Antibody Fv variants against a PH domain-containing protein

The site on this PH domain-containing protein mixes carboxylates with exposed nonpolar side chains across helix, strands and loops. Burying nonpolar surface is generally favorable, but stripping water from a charge is costly, and a binder here has to reconcile the two.

Target sequence: MLTKEEKAWVKKLQKVLDECPSERLGFFTIGDPDVSIYDKTNEVDFDATVDLPVSIYEHDAELGSIRFPSNVHSVSG

Starting Fv: VH: QVQLVQSGAEVKKPGASVKVSCKASGYTSTYGRINWMRQAPGQGLEWMGWIKPRKGKTTYADKFQGRVTFTLDTSISTAYMELSRLRSDDTAVYYCARMEFDPHTGARILPIWGQGTLVTVSS VL: DVVMTQSPLSLPVTLGQPASISCRSSQSLDEVVVIVYLHWYLQKPGQSPQLLIYLDSKRFSGVPDRFSGSGSGTDFTLKISRVEAEDVGVYYCMQDFLNRPTFGQGTKLEIK

Computed backbone of the complex, before any changes:
Amino acid sequence: MLTKEEKAWVKKLQKVLDECPSERLGFFTIGDPDVSIYDKTNEVDFDATVDLPVSIYEHDAELGSIRFPSNVHSVSG
Amino acid sequence: QVQLVQSGAEVKKPGASVKVSCKASGYTSTYGRINWMRQAPGQGLEWMGWIKPRKGKTTYADKFQGRVTFTLDTSISTAYMELSRLRSDDTAVYYCARMEFDPHTGARILPIWGQGTLVTVSS
Amino acid sequence: DVVMTQSPLSLPVTLGQPASISCRSSQSLDEVVVIVYLHWYLQKPGQSPQLLIYLDSKRFSGVPDRFSGSGSGTDFTLKISRVEAEDVGVYYCMQDFLNRPTFGQGTKLEIK
Repeated sequence: MLTKEEKAWVKKLQKVLDECPSERLGFFTIGDPDVSIYDKTNEVDFDATVDLPVSIYEHDAELGSIRFPSNVHSVSG
Repeated sequence: QVQLVQSGAEVKKPGASVKVSCKASGYTSTYGRINWMRQAPGQGLEWMGWIKPRKGKTTYADKFQGRVTFTLDTSISTAYMELSRLRSDDTAVYYCARMEFDPHTGARILPIWGQGTLVTVSS
Repeated sequence: DVVMTQSPLSLPVTLGQPASISCRSSQSLDEVVVIVYLHWYLQKPGQSPQLLIYLDSKRFSGVPDRFSGSGSGTDFTLKISRVEAEDVGVYYCMQDFLNRPTFGQGTKLEIK
């Protein structure tokens, strides 16, 4: 169960995320604390046969990253 | 193991052009950009630009824009750098290097370099 | 372009002693990104450059653990805990922050 302080922090974060200024921002992670930001404007041109980070690199679509306080794990699905 | 083997040393007069080759041996990714650097005698390394092997798109450092051309012949796994209107201060060792991208770390590194090609520009 | 400034340019060191090389960038390499695109190369005499450290602090395969990198913002350091004869050469920092790599001027490490 989240503490009062943790709930407040989650609410602030969600509000900042809701205020995202652009629809071109894409996000991915590889299971570390870093969430990568890329430009998805031309992702229809990405090579579907390779991993997303490789396509992002090939298209010079890297924009930046945000570090979470712990690993951002993914689960199969 | 990937290796990059460059063409031999060249002596040129001012105003001429030079074309240096860089042949990859071993397996190579179609996403490994070929970078070109140079190093004048007693000086540091200078990045000249790169070429993307998949579609041949190029980026040139501002200093060389208009004088340098990178090309690829994918049938023989060979990259070329041509520098025109040579001056004496273009005397340098020219290196090719393959940039590798690690999707796990985001690293863009130059772990594999050619042996270098000395180009001497003198009258 | 991002200007990389190394110091010292010449570094004579006694065998077995530590060495430290500084690299300063003209703009922050970690202000809007958490991945620090700062790398260190060694060019041994008569050889092509070889990668030592990437992403500020990660050692490349086969690089001894006496080499370490650290730094943030505009200030970066390569350290060698105990200099060996095989460490002689010119050390370069390189940034690739905006997909336009630039190198420092180089630091020549010599055994005195």

Residues labelled heavy-chain or light-chain belong to the binder, and numbering runs sequentially along each chain. Every structure and every effect on binding described here is a computed prediction, not a measurement. Each variant is built on and compared with the reference, the best design so far. The first reference is the starting Fv, which has no reliable predicted placement on the target.

1. Heavy-chain K52N, in CDR-H2, ranks worse than the reference. The edit replaces a long, positive side chain with a short, neutral amide. Neither design can be placed with confidence, so contacts cannot explain the result. The lysine stays.

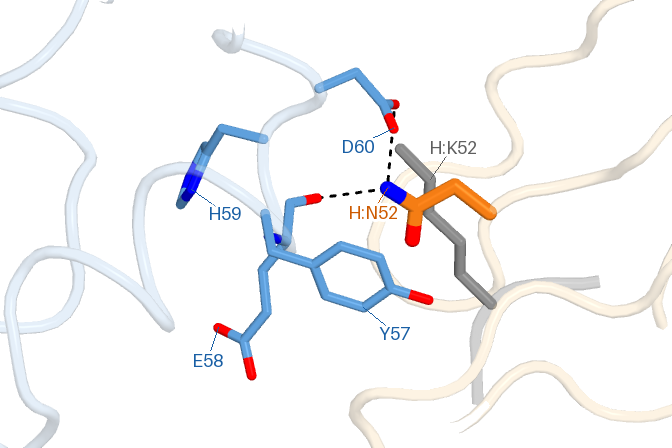
Heavy-chain K52N, with the old side chain in gray, the new one in orange, and target Y57, E58, H59 and D60 in blue. Dashes in these pictures mark polar contacts in a single prediction; only those that persist from model to model count as bonds in the text.

2. Light-chain I35K, in CDR-L1, is predicted to bind better and becomes the reference. With isoleucine there is no dependable pose, whereas the lysine variant docks with a salt bridge to target D34. Pairing with this carboxylate, which a hydrocarbon side chain cannot do, plausibly helps locate the loop.

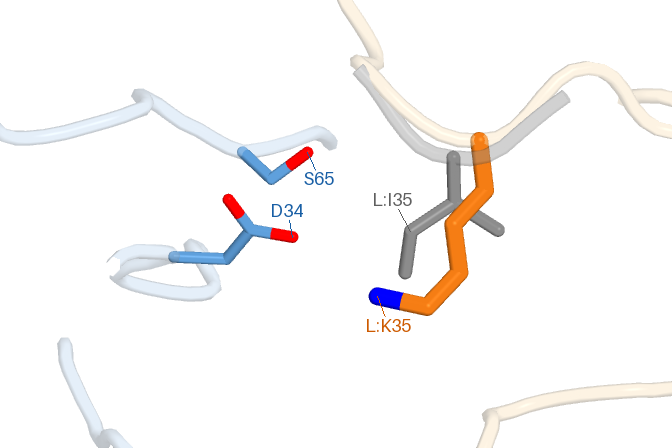
Light-chain I35K with target D34 and S65.

3. With heavy-chain R33Y, in CDR-H1, predicted affinity is far lower. The arginine lies against target Y57, hydrogen-bonds to its backbone and forms a salt bridge with target D60. Tyrosine cannot supply the charge, and the variant has no trustworthy pose. The arginine appears to be an anchor and is retained.

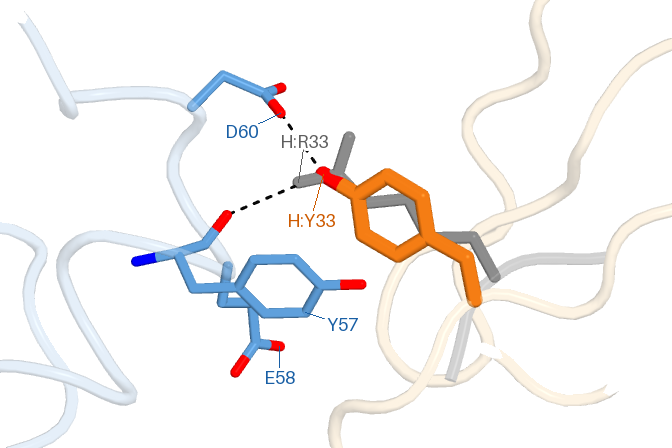
Heavy-chain R33Y with target Y57, E58 and D60.

4. Light-chain V34T, in CDR-L1, ranks about level with the reference. Valine rests against target D34, S65 and R67. Threonine keeps a backbone hydrogen bond to S65 and the packing against R67, and adds hydrogen bonds to D34 and S65. The new bonds may only just repay the lost packing and the cost of burying a hydroxyl. The edit is not carried forward here.

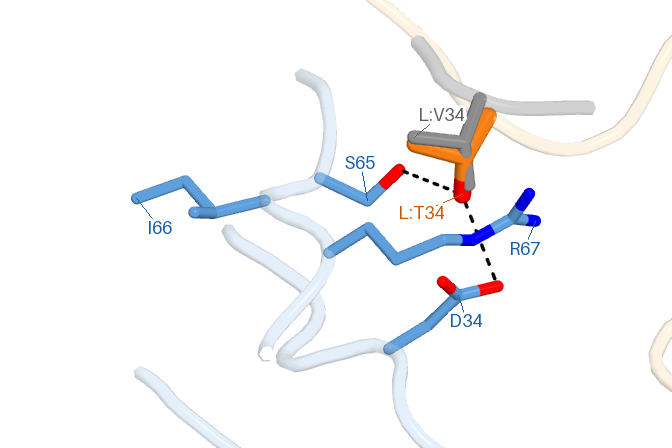
Light-chain V34T with target D34, S65, I66 and R67.

5. Light-chain V33D in CDR-L1 and L98Y in CDR-L3 leave predicted affinity essentially unchanged. The aspartate keeps valine's contact with target G64 and adds a hydrogen bond to target S65. The leucine only grazes target E62, and the tyrosine finds no lasting partner. Meanwhile, light-chain Y37 loses its hydrogen bond and packing with E62, and light-chain N99 its bond to target D60. Gains and losses seem to cancel, and the reference stands.

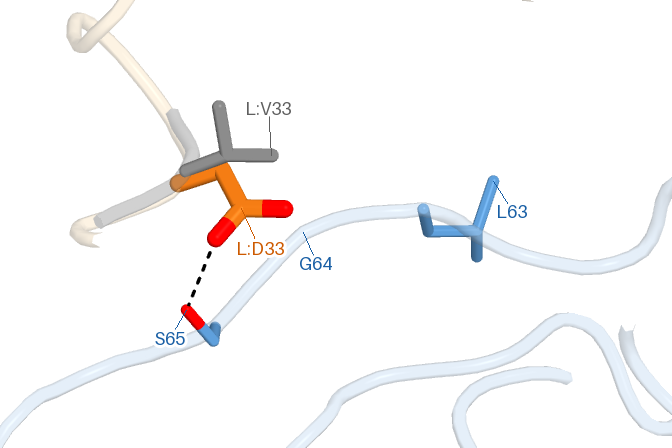
Light-chain V33D with target L63, G64 and S65.

6. The variant with heavy-chain H104R and G106L, both in CDR-H3, is superior by the score. Position 104 only brushes target I30 with either residue. At 106, where glycine has no stable contact, leucine settles against target F28, I30 and P53. Covering this hydrophobic patch is the likelier source of the gain, though the edits are not separated. Light-chain N99 loses its hydrogen bond to target D60. Both edits enter the reference.

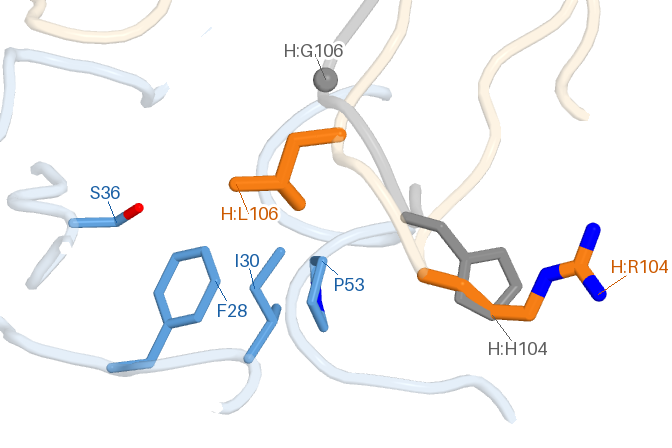
Heavy-chain G106L and H104R with target F28, I30, S36 and P53.

7. Heavy-chain R108K in CDR-H3, with light-chain V32F and V34T in CDR-L1, gives higher predicted affinity, and all three are kept. The lysine preserves arginine's packing against target Y57 and salt bridge with target E62. The phenylalanine preserves a main-chain hydrogen bond with target S65. The threonine adds hydrogen bonds to target D34 and S65, a backbone hydrogen bond with R67 and packing against I66. Elsewhere, light-chain F97 meets E62 and light-chain N99 regains target D60, while light-chain Y37 loses its bond to E62. The threonine changes its contacts most, but it is neutral alone in variant 4, so the credit belongs to the combination.

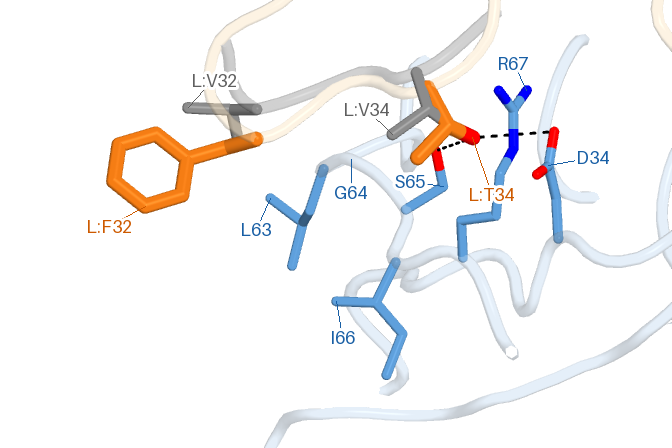
Light-chain V34T and V32F with target D34 and L63 through R67.

8. Heavy-chain L106Y with light-chain N99F, in CDR-L3, is predicted to bind worse. The tyrosine keeps target F28 and P53 but exchanges I30 for I56 and E62. The phenylalanine gives up asparagine's packing against target Y57 and hydrogen bond to D60, with no steady replacement. Light-chain V33 gains contact with target G64, and light-chain F97 leaves E62. Losing the amide may be the main cost, but a poorer fit of the tyrosine is also possible. Neither edit is kept.

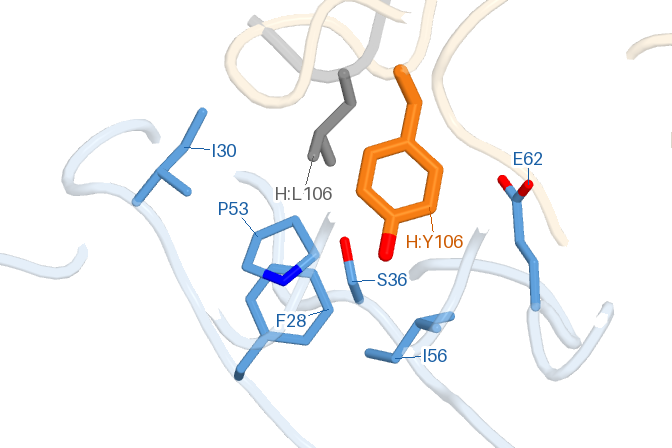
Heavy-chain L106Y with target F28, I30, P53, I56 and E62.

9. Light-chain T34V and K35T together rank worse and are dropped. Valine still packs along target S65 to R67 but lacks the hydroxyl's hydrogen bonds. At 35, salt bridges to target D32 and D34 give way to glancing contact with D34 and S65. Light-chain V33 and F97 shift as in variant 8. Since valine and threonine at 34 tie in variant 4, the missing charge is the more probable cause.

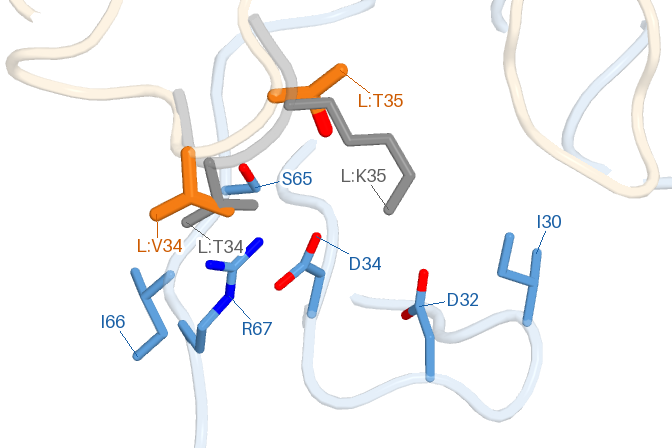
Light-chain T34V and K35T with target D32, D34, S65, I66 and R67.

10. Combining heavy-chain R33V with light-chain T34L is far inferior by the score. In the reference, the arginine holds target Y57 and D60, and the threonine bonds to target D34, S65 and R67. Neither new side chain can form hydrogen bonds, and the variant cannot be reliably placed. Variant 3 suggests that losing the arginine could suffice, leaving the leucine's effect unknown. The reference is unchanged.

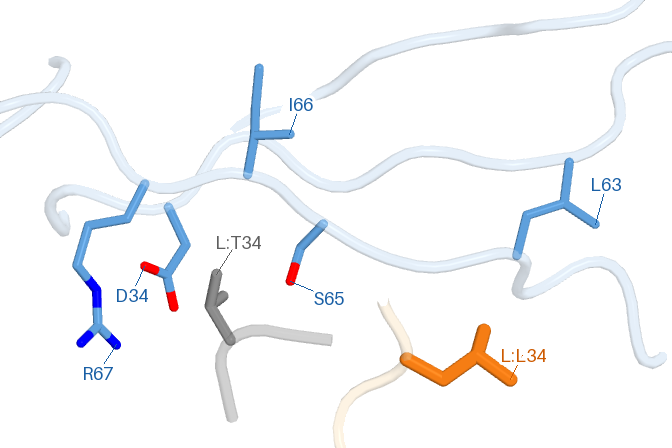
Light-chain T34L, laid onto the earlier design's pose, with target D34, L63, S65, I66 and R67.

11. Predicted affinity is lower with heavy-chain P103Y, in CDR-H3. Proline sits against target P53 and V54, while tyrosine keeps V54 but trades P53 for D51. Light-chain F97 also loses target E62. The compact proline ring may fit this end of the helix better, or its rigidity may hold the loop in shape. It remains in place.

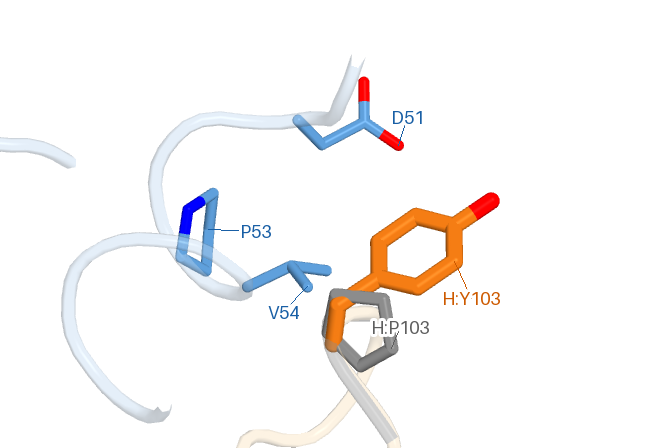
Heavy-chain P103Y with target D51, P53 and V54.

12. Heavy-chain R104M is roughly equivalent by the score and is not adopted. Both side chains merely skim target I30, so the charge seems dispensable, which supports the leucine as the useful edit in variant 6. Light-chain F97 loses target E62 here without evident penalty, suggesting that this contact matters little.

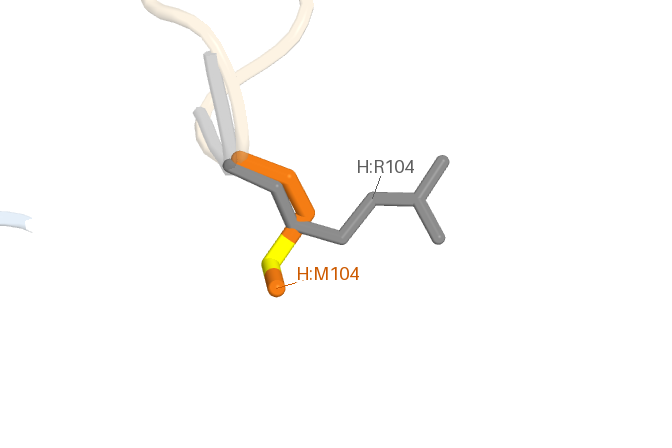
Heavy-chain R104M, with no target residue near enough to be drawn.

13. Heavy-chain R33F and R54H, the latter in CDR-H2, together with light-chain T34S rank far worse. Phenylalanine still touches target Y57 but loses arginine's hydrogen bonds and salt bridge to target D60. Histidine loses the salt bridge to target D47. Serine keeps hydrogen bonds to target D34 and S65 but not threonine's packing or backbone bond with R67. Heavy-chain Y31 and K52 also lose contacts, while light-chain V33 gains target G64. Removing two positive charges from an acidic interface is a likely cause, though no edit is isolated. All three are discarded.

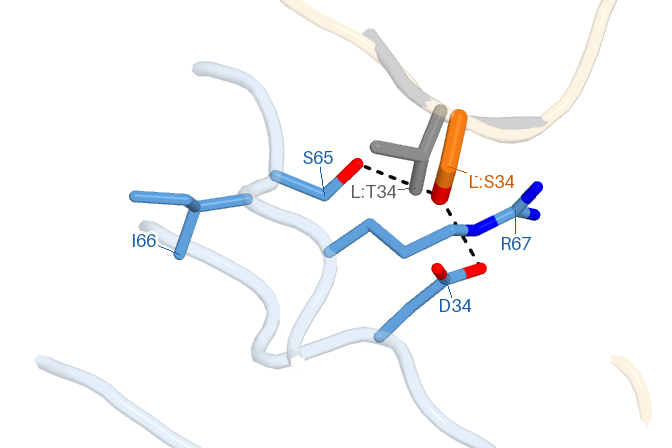
Light-chain T34S with target D34, S65, I66 and R67.

14. The pair of heavy-chain Y31R, in CDR-H1, and light-chain N99L is inferior by the score. The tyrosine hydrogen-bonds to target D47 and covers V50, V54 and E58. Arginine forms salt bridges with D47 and E58 but leaves V54. Leucine touches target D60 without asparagine's hydrogen bond and no longer reaches Y57. Heavy-chain K52 and P103 lose some packing, while light-chain Y37 bonds to target E62. The added salt bridges apparently do not make up for these losses, and the reference holds.

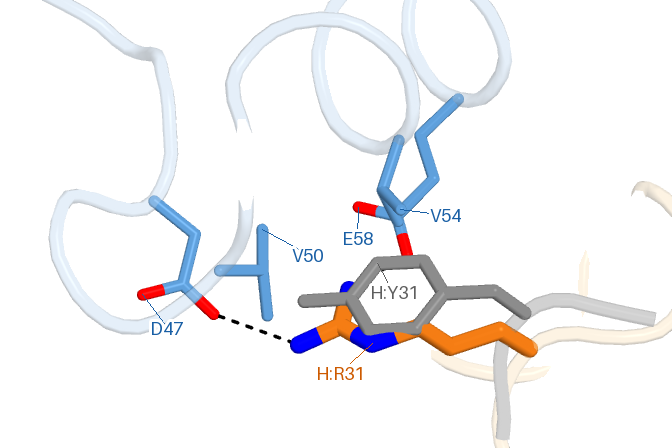
Heavy-chain Y31R with target D47, V50, V54 and E58.

15. Heavy-chain Y31D with light-chain V33Y is predicted to bind far worse. The aspartate keeps none of the ring's contacts, plausibly because it is short and is repelled by target D47 and E58. Heavy-chain R54 switches from D47 to E58, and heavy-chain K52 and P103 again lose packing. The new light-chain tyrosine, replacing a marginal contact, lies along target E62, L63 and G64 and bonds to the L63 backbone, while light-chain Y37 bonds to E62. These additions do not rescue the pair, which is set aside.

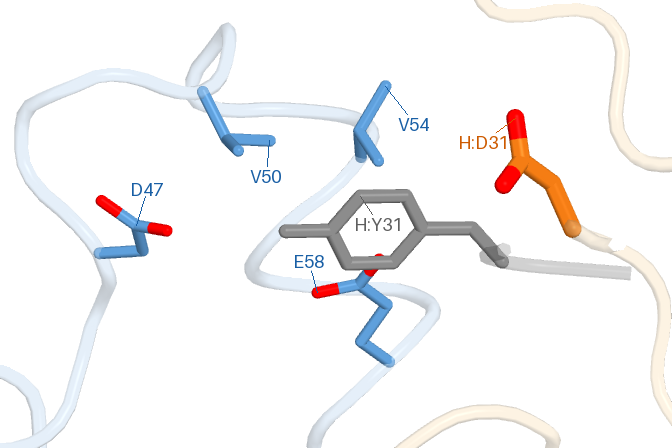
Heavy-chain Y31D with target D47, V50, V54 and E58.

16. Heavy-chain K52N plus F101I, in CDR-H3, gives far lower predicted affinity. The lysine forms a salt bridge with target D60, rests against E58 and bonds to its backbone, whereas asparagine scarcely reaches E58. Isoleucine keeps phenylalanine's contacts with target V54 and Y57 but misses P53. Heavy-chain Y31 and R33 lose hydrogen bonds to target D47 and Y57, respectively, and light-chain V33 and F97 shift as in variant 8. K52N also ranks worse alone in variant 1, so it probably contributes, while the share of F101I is unknown. Neither is kept.

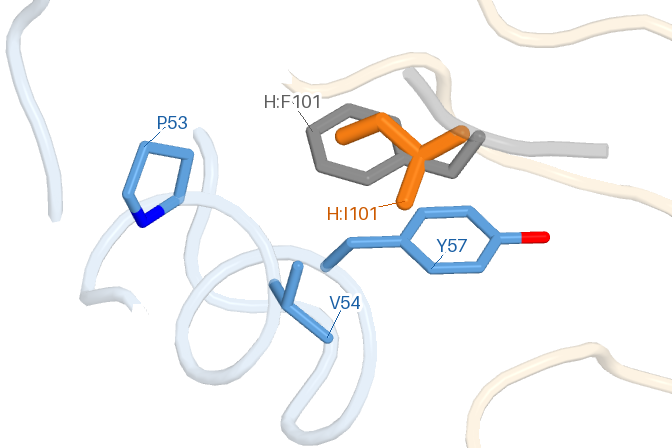
Heavy-chain F101I with target P53, V54 and Y57.

The best design overall is variant 7, carrying heavy-chain H104R, G106L and R108K and light-chain V32F, V34T and I35K. It ranks far better than the start, and its interface is predicted with moderate confidence.

Final Fv: VH: QVQLVQSGAEVKKPGASVKVSCKASGYTSTYGRINWMRQAPGQGLEWMGWIKPRKGKTTYADKFQGRVTFTLDTSISTAYMELSRLRSDDTAVYYCARMEFDPRTLAKILPIWGQGTLVTVSS VL: DVVMTQSPLSLPVTLGQPASISCRSSQSLDEFVTKVYLHWYLQKPGQSPQLLIYLDSKRFSGVPDRFSGSGSGTDFTLKISRVEAEDVGVYYCMQDFLNRPTFGQGTKLEIK

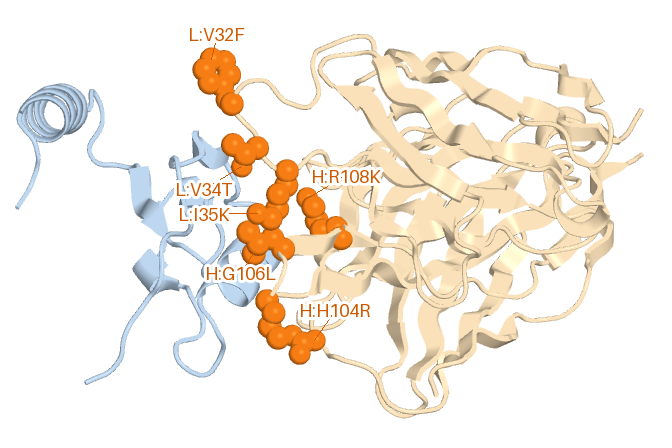
The final complex, with the target in pale blue, the binder in pale orange and side chains that differ from the start as orange spheres.

The predictions favor long, positive side chains placed at specific carboxylates. The clearest cases are heavy-chain R33 and K52 at target D60, and light-chain K35 at target D32 and D34. Heavy-chain R54 and K108 add salt bridges to target D47 and E62, though neither is tested alone.

For the nonpolar surface, they favor an aromatic ring at heavy-chain 101, proline at 103 and leucine at 106, which together cover target F28, I30, P53, V54 and Y57. Where the surface is mixed, they favor residues that both pack and hydrogen-bond: heavy-chain Y31, light-chain N99 and light-chain T34, although valine does about as well at 34 in an earlier reference. The CDR-L1 backbone adds hydrogen bonds along the target strand at S65 and R67, while heavy-chain 104 hardly touches the target and accepts arginine or methionine.

The predictions argue against neutralizing the anchoring charges or replacing heavy-chain P103 with tyrosine. Less directly, from combined edits, they disfavor a hydrophobic residue at light-chain 99 and a charged one at heavy-chain 31, especially an acid facing target D47 and E58.